Substitutions at the interface of a minibinder for a Sphingomonas DUF3558 protein

The starting design was an 83-residue, four-helix minibinder directed at the DUF3558 domain-containing protein of Sphingomonas psychrotolerans. All structures were generated by a model, and the effects on binding were predicted from those interfaces rather than measured.

Target sequence: MLSGCAALAGPRAADTCKAIAGDRVAQALGSTLVTQELDGQRKHGKEVASTCHYDLANGDFVRITLSSYADPAEADEAFAWLKKKPSNAVLSEKLGVRVLYETGEKEIDALLSPTEQVYARIGHNAGQAKLDKTVIVGSIGVATFKHKGVENAAEKLASVIALAKQ

Starting design: MERNIELAQFVDEVAGFYHLSRDMDKVAEKIKRGLSSGKITAEQLLAPIGLLKEDAKENPDNYSSGDVEFLERMEEIVKEILA

Computed backbone of the complex, before any changes:
């Protein structure tokens, strides 16, 4: 019994799309899932991280990044830049995890453990952005999508963090 | 040239620590590739960084907080290199 359970699980941060079911993410935002896509995987030193992007039928999107470190000292160093930001004691108590940062009801950073962090951002696709043609210096372009806020974003972000705790 | 390679390495490292939007991930990758190939210099980055910072102030919903931190940090490093 012990050998099968203990030896085979990699960190769930390796594939956030697999770790956090898109149907449950969509339900948290009051919608249904259209697509989910693994937008990136990072293995750097002892960090494992991945980002899942969820597109919902109501035009909302969610992005979730799980990050995991094998070494608490490296995790503490990596989180140092987040610790410069205002923390949210009310949300930390409500969610039962340390909320490192919450900005404008659109994103949240939380420590799930000394070595695991979750980041979530929500938004609404609102058409094309105007900027991509005006920021071309040295062949640098900016992608074209316009976003706007989501109603009850703080409650929805809290629900997403609760899913990630599991 | 050597400073460009160091800056490209920093851009790659910073993108791994901040939670960038999809759009800013593409910008960071273009900056990294341009610096590594020599097609972009540090001097050429100040104006685009400034424009993106102003756009983030005007259209905050288009950007993550990590986008803003990335732009601010990039500006600091570019100014240090040019000093």
């Amino acid at each position: 019994m012990l050998s099968g359970c203990a030896a085979l699980a990699g960190p769930r941060a390796a594939d956030t799309c697999k770790a956090i079911a898109g149907d449950r993410v969509a339900q948290a935002l009051g919608s249904t899932l259209v697509t989910q896509e693994l937008d990136g995987q990072r293995k750097h030193g002892k960090e494992v991280a991945s980002t899942c992007h969820y597109d919902l039928a109501n035009g909302d999107f969610v992005r979730i990044t799980l990050s995991s470190y094998a070494d608490p000292a490296e995790a503490d160093e990596a989180f140092a830049w987040l610790k410069k930001k205002p923390s949210n004691a009310v949300l930390s108590e409500k969610l039962g995890v340390r909320v490192l940062y919450e900005t404008g009801e659109k994103e949240i950073d939380a420590l799930l453990s000394p070595t695991e962090q979750v980041y979530a951002r929500i938004g609404h696709n609102a058409g094309q952005a105007k900027l991509d043609k005006t920021v071309i210096v040295g062949s640098i372009g900016v992608a074209t999508f316009k976003h706007k806020g989501v109603e009850n974003a703080a409650e929805k972000l809290a629900s997403v963090i609760a899913l990630a705790k599991q | 040239m050597e400073r460009n390679i160091e800056l490209a390495q920093f851009v790659d490292e910073v993108a791994g620590f901040y939670h960038l939007s999809r759009d800013m991930d593409k910008v960071a990758e273009k900056i990294k590739r341009g610096l590594s190939s020599g097609k972009i210099t540090a001097e050429q980055l100040l104006a685009p960084i400034g424009l993106l910072k102003e756009d983030a102030k005007e259209n905050p919903d288009n950007y993550s907080s990590g986008d803003v931190e990335f732009l601010e940090r990039m500006e600091e490093i570019v100014k240090e290199i040019l000093a």

The binder lay across the target's strands. F17 and Y18, where its first helix ended, met target W81, while H19 rested on target T65 and Y119, and R22 paired with target E37 and D39. V27, P48 and L52 met a nonpolar stretch around target V137 and V142, and binder residues 60 to 65 were held largely by backbone hydrogen bonds. Each mutant was compared with the parent sequence, the best design at that point. Residues belong to the binder unless marked as the target's.

The first mutant combined H19W, K30M, D61Y and N62Y. Besides its packing, the loop residue H19 had hydrogen-bonded to target Q117, and K30 in helix 2 had grazed target I140 and G141. The loop residues D61 and N62 had made backbone-mediated hydrogen bonds with target R121 and H147. Per the model, the set probably impaired recognition severely. No reliable pose emerged, and no single substitution could be blamed.

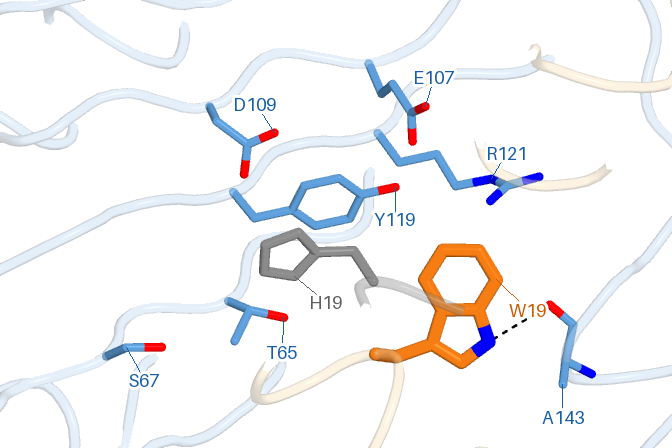
H19W near target T65, Y119 and R121, with the old side chain in gray, the new one in orange and target residues in blue. These views use one predicted model apiece and draw its polar contacts as dashes; the description keeps to bonds found in a majority of the models.

Y18F and S64P altered loop residues that had rested on target W81 and R121, respectively. With both present, affinity was expected to fall sharply. The binder could not be placed with confidence, perhaps because the tyrosine hydroxyl was lost or because proline constrained a loop that bonded through its backbone.

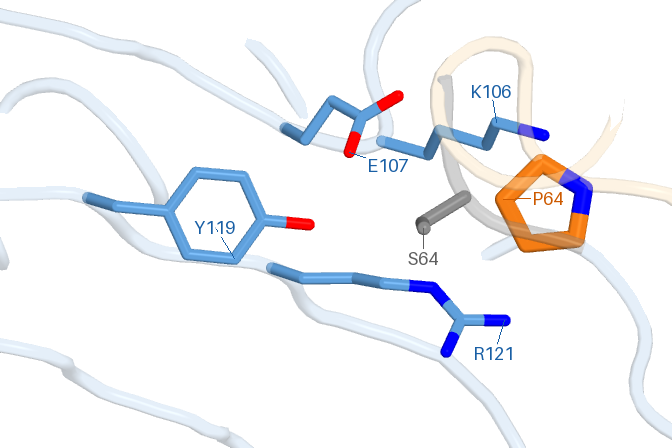
S64P overlaid on the parent's pose, with target K106, E107, Y119 and R121.

V27F and P48R changed the contacts of helix 2 with target V142 and of helix 3 with target V137. On computed assessment, the pair seemed neutral for binding, and it was not retained. The pose shifted so that both new residues lay against target I136, with R48 hydrogen-bonded to the backbone of target V135. The new contacts may simply have offset those lost.

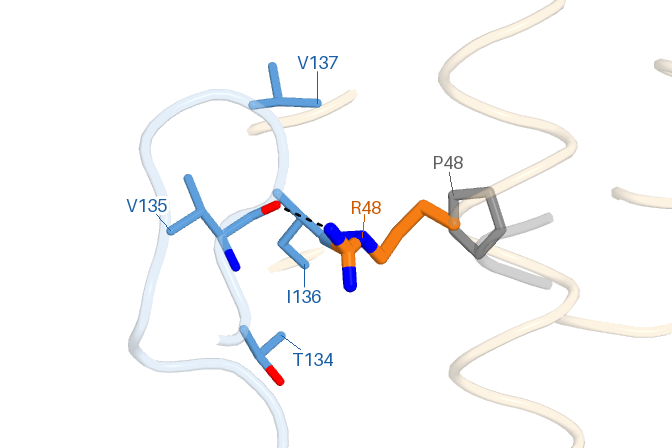
P48R beside target T134, V135, I136 and V137.

F17M replaced a helix 1 residue that had leaned on target A78 and made a backbone hydrogen bond to target W81. According to the model, it probably enhanced recognition, and this mutant became the parent sequence. M17 packed against target W81, and elsewhere D55 gained a salt bridge to target K133. Flexible methionine may have fitted the indole better than a rigid phenyl ring could.

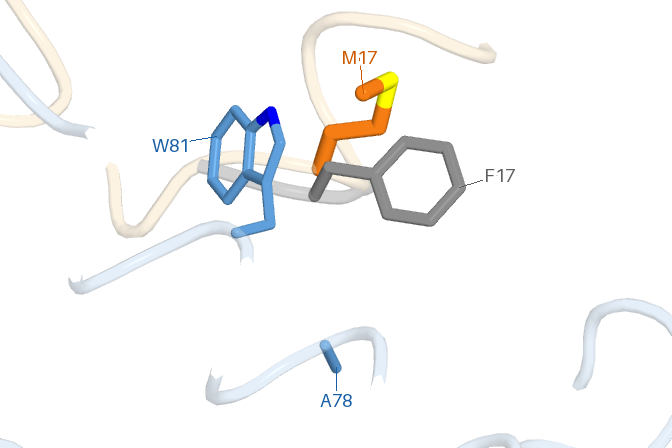
F17M with target A78 and W81.

Y18V, H19Y, R22G and I40Q came together. Y18 had touched target W81, H19 target T65 and Y119, and the loop residue I40 target I140, while R22 had salt-bridged to target E37 and D39. Given these substitutions, predicted affinity dropped steeply. No dependable pose remained, plausibly because packing and charge pairing were disturbed at once.

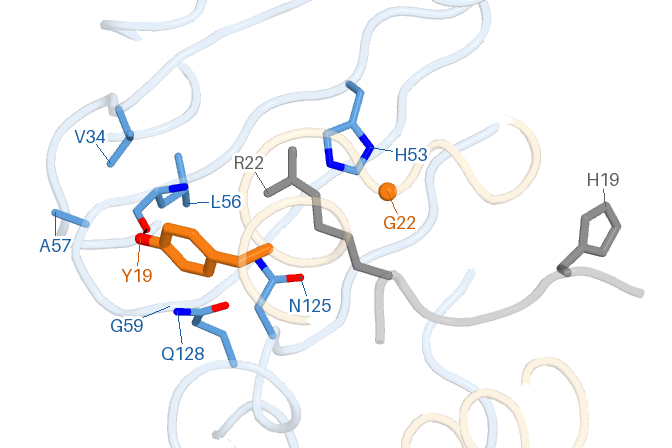
R22G and H19Y, with target residues including V34, H53 and L56.

I40F and E69W put aromatic rings where I40 had met target I140 and where E69, in helix 4, had lain against target K85. In the calculation, the pair seemed to hurt binding badly. The placement was uncertain, so crowding by either ring was only a possible explanation.

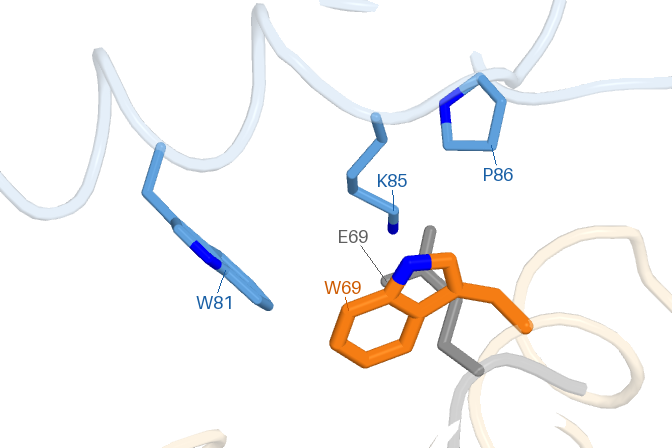
E69W superposed on the parent's pose, with target W81, K85 and P86.

Q44L and Y63H changed a helix 3 residue without a persistent contact and a loop residue whose backbone bonded to target K106. The model indicated that recognition was probably much impaired, and it settled on no trustworthy pose. The contacts did not explain this, although the tyrosine may have helped to shape its loop.

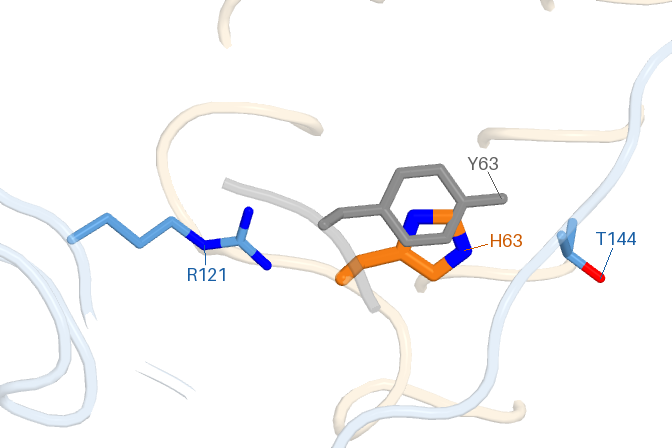
Y63H overlaid on the parent's pose, with target R121 and T144.

Another mutant carried H19F, Q44E, D55E and A83S. H19 had sat on target T65 and Y119, and D55 in helix 3 had paired with target K133, whereas Q44 and the terminal A83 had no regular partner. With this set, affinity was predicted to decrease greatly. No convincing complex formed, and the loss of histidine's polar ring was one candidate cause.

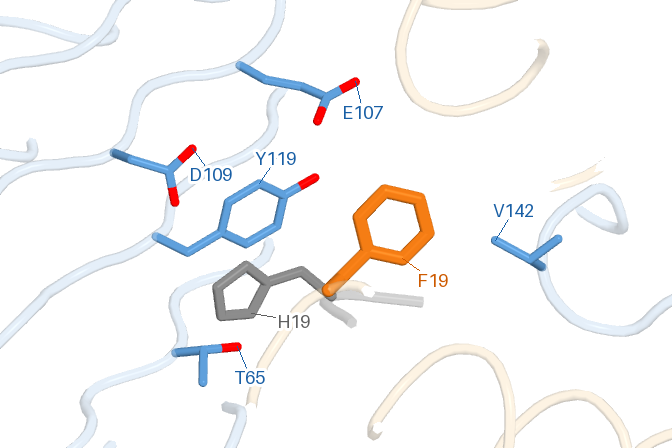
H19F among target T65, E107, D109, Y119 and V142.

V27I and E69D enlarged the side chain on target V142 and shortened the one against target K85. As modelled, the pair seemed to help binding, and both entered the parent sequence. I27 stayed on target V142, while D69 had no stable contact at this stage. R22 gained packing against target R63, and N62 against target K146. Isoleucine may have filled the nonpolar contact better, but neither substitution was tested alone.

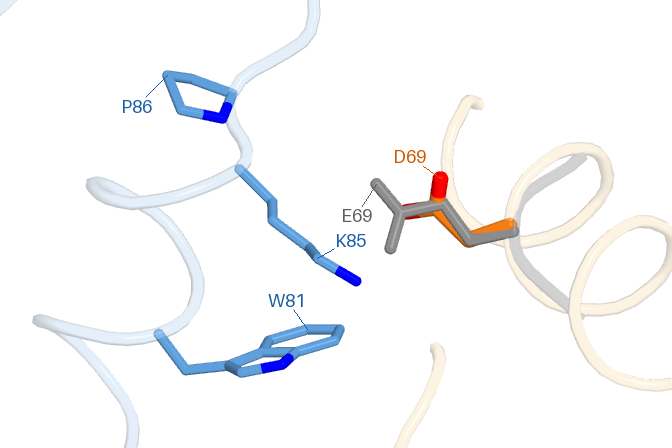
E69D with target W81, K85 and P86.

D23R reversed the charge of a helix 2 residue that had lain against target F145 and hydrogen-bonded to its backbone. Per the model, it probably impaired recognition. R23 only brushed target V142, A143 and T144. Although L20 gained a backbone hydrogen bond to target R63, R22 stopped packing there, and D55 lost its salt bridge to target K133. A short carboxylate can accept a bond from a backbone amide, a role that arginine presumably could not fill.

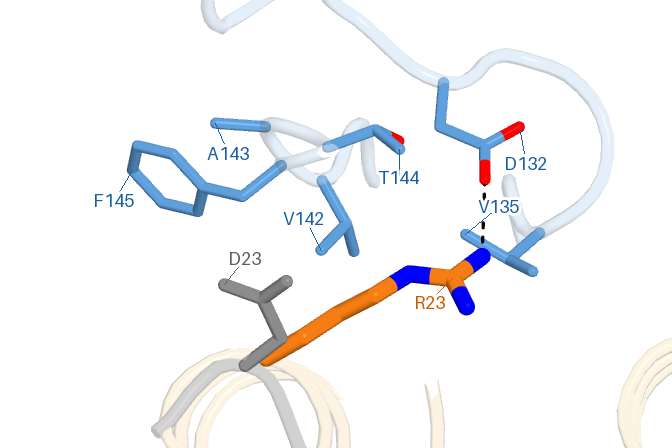
D23R beside the target loop from V142 to F145.

H19Y, on its own, changed the ring lying on target T65 and Y119. In this case, expected affinity fell sharply, and the binder found no well-defined position. Every mutant with tryptophan, phenylalanine or tyrosine here had fared similarly, suggesting that the site required histidine's small size, its ring nitrogens or both.

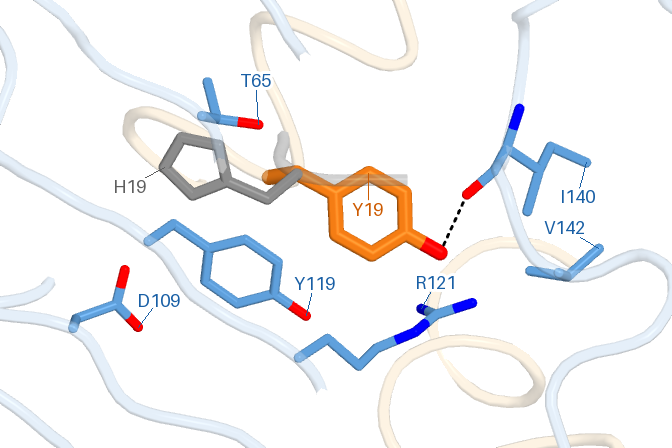
H19Y with target residues including T65, D109, Y119 and R121.

I40F, L52Q, S64G and R73K were introduced together. I40 had contacted target V137 and I140, L52 in helix 3 target V135, and S64 target R121, while R73 in helix 4 had no lasting contact. The combination appeared very harmful to computed binding and gave no reliable pose. Added bulk at 40, polarity at 52 or a looser loop at 64 could each have contributed.

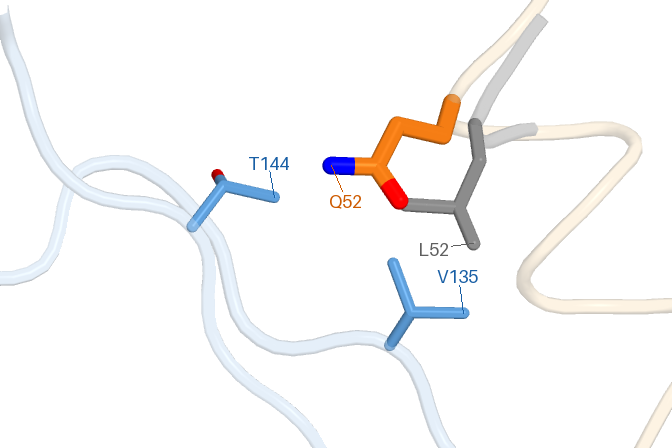
L52Q superposed on the parent's pose, with target V135 and T144.

L20W enlarged a loop residue that had only skimmed target R63. By the model's estimate, it probably weakened recognition. W20 remained just as marginal, while R22 lost its packing on target R63, D25 its salt bridge to that residue, and L52 its contact with target V135. The indole seemingly unsettled the interface without adding to it.

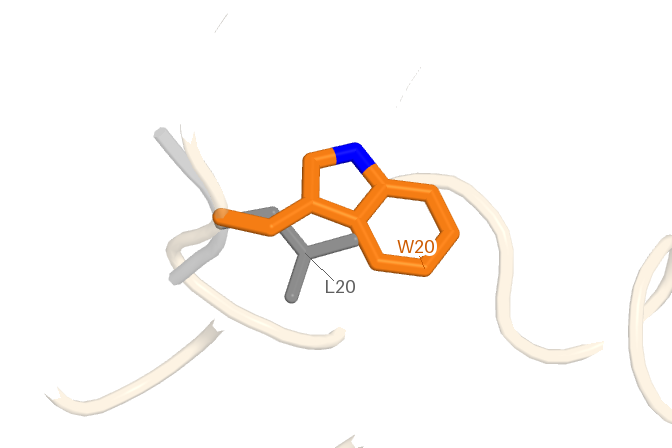
Close-up of L20W on the binder.

A further mutant comprised I40L, P48L, R73E and I81V. I40 had rested on target V137 and I140, and P48 on target V137, whereas R73 and I81 in helix 4 had no consistent partner. With these substitutions, affinity was predicted to increase, and all four passed into the parent sequence. L40 kept the contacts of I40, L48 spanned target V137 and V142, and Q44 reached target V137. Packing was lost between R22 and target R63, K30 and target I140, and L52 and target V135. Wider nonpolar coverage by L48 was a plausible reason for the gain, although its effect was not isolated.

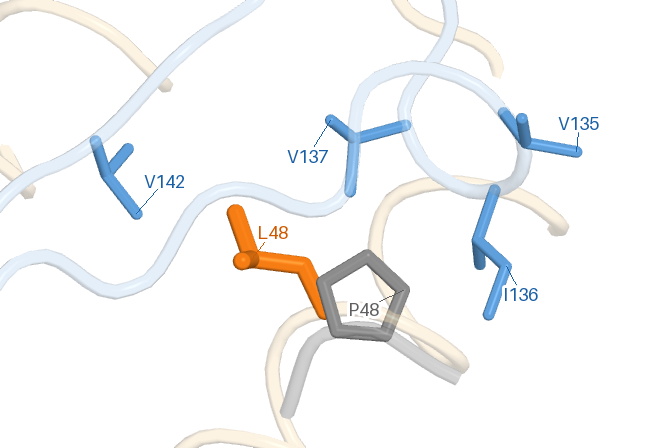
P48L with target V135, I136, V137 and V142.

L40E placed a charge where leucine had covered target V137 and I140. In the prediction, it seemed to hurt binding severely. E40 made no steady contact and the pose moved, separating D23 from target T144, D25 from target R63 and I27 from target V142. The likely reason was the cost of stripping water from a carboxylate against a nonpolar surface.

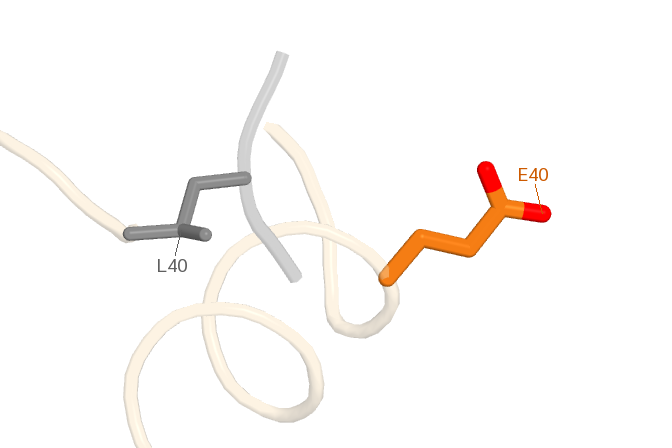
L40E, with the parent binder overlaid on the mutant's pose.

H19F, D23Q, K30A and D55E were then combined. H19 had lain on target T65 and Y119, D23 and K30 had bonded to the backbone of target F145 and G141, respectively, and D55 had grazed target T144. The model suggested that recognition was probably far poorer, and it offered no secure placement. This agreed with the sensitivity of position 19, although disrupted hydrogen bonds may also have mattered.

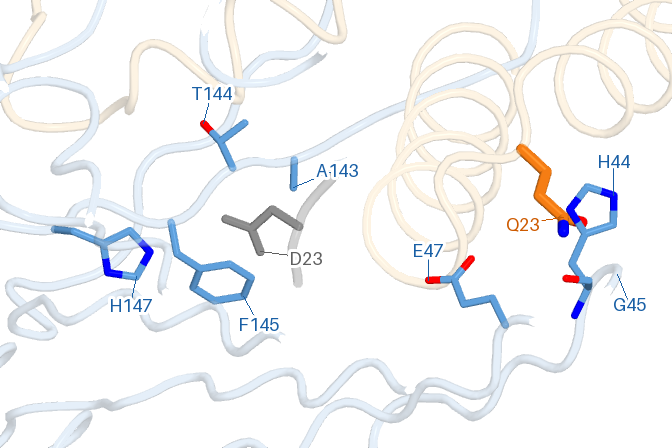
D23Q overlaid on the parent's pose, with target residues including T144, F145 and H147.

K30W and D55Q replaced the lysine bonded to the backbone of target G141 and the aspartate lightly touching target T144. With the pair in place, a large decrease in affinity was predicted. The pose was unresolved, possibly because a bulky indole could not reproduce lysine's reach to the target loop, but D55Q could not be excluded.

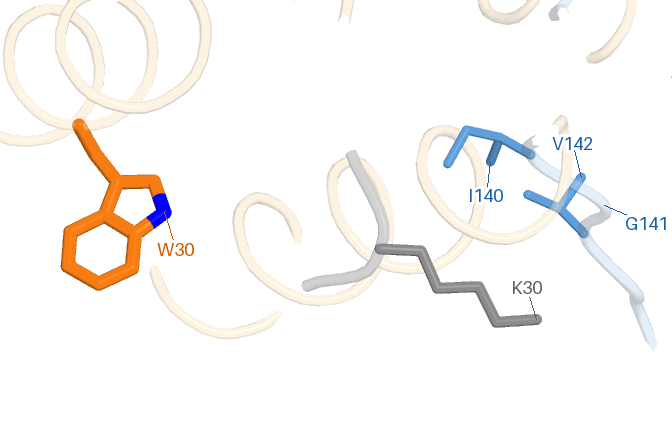
K30W superposed on the parent's pose, with target I140, G141 and V142.

R22A and L40P changed the arginine that paired with target E37 and D39 and lay on target H53, and the leucine on target V137 and I140. As computed, the pair seemed to damage binding greatly. A22 scarcely reached target D39 and R63, and P40 retained only target I140. L48 gained packing on target V135 and I140, but D25 came close to the like-charged target D39. Lost salt bridges, charge repulsion and thinner packing at 40 probably acted together.

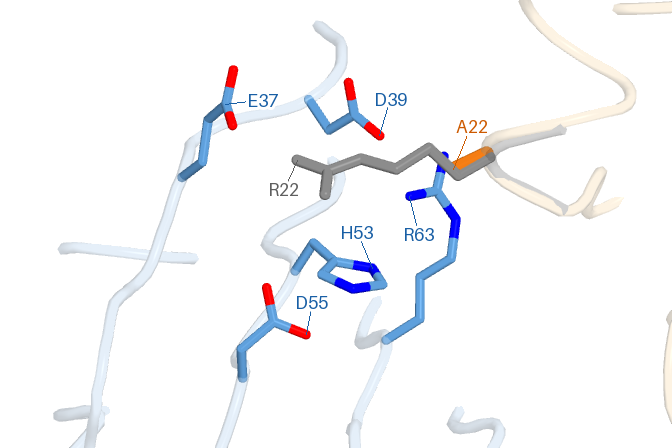
R22A with target E37, D39, H53, D55 and R63.

The best design overall carried F17M, V27I, I40L, P48L, E69D, R73E and I81V. It was predicted to bind far better than the starting design, and its interface was modelled with confidence.

Final design: MERNIELAQFVDEVAGMYHLSRDMDKIAEKIKRGLSSGKLTAEQLLALIGLLKEDAKENPDNYSSGDVDFLEEMEEIVKEVLA

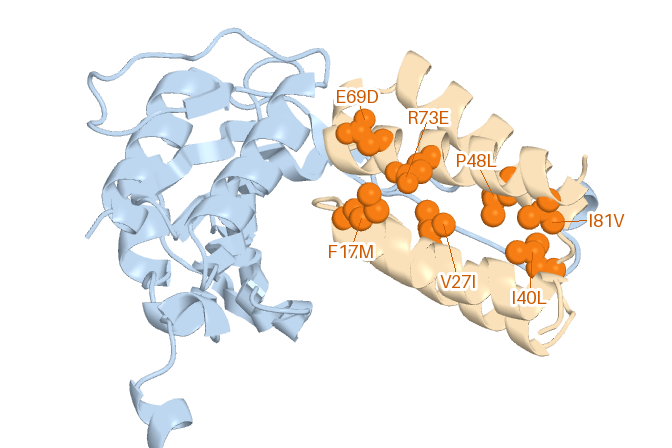
The whole final complex, with the target in pale blue, the binder in pale orange and side chains differing from the start as orange spheres.

The predictions favored aliphatic side chains on the target's nonpolar stretch, with I27 on target V142, L40 on target V137 and I140, and L48 across target V137 and V142. These arrived in combinations, whereas the advantage of M17 against target W81 was seen in isolation. Over the strands, the favored design kept a compact histidine at 19 on target T65 and Y119. It also matched charges, setting R22 against target E37 and D39, D25 against target R63, and D69 against target K85 in a loop. D23 and K30 supplied polar side chains for the backbone of target F145 and G141, while residues 60 to 65 hydrogen-bonded to target E102, K106, E107, R121 and H147.

The predictions argued most directly against tyrosine at 19 and glutamate at 40, and less strongly against tryptophan at 20 and arginine at 23. On the weaker evidence of combined substitutions, they also disfavored other large rings at 19, phenylalanine at 40, truncation of R22, replacement of K30 and changes within the loop from 61 to 64. Overall, they favored modest adjustments to nonpolar packing around a preserved set of polar contacts.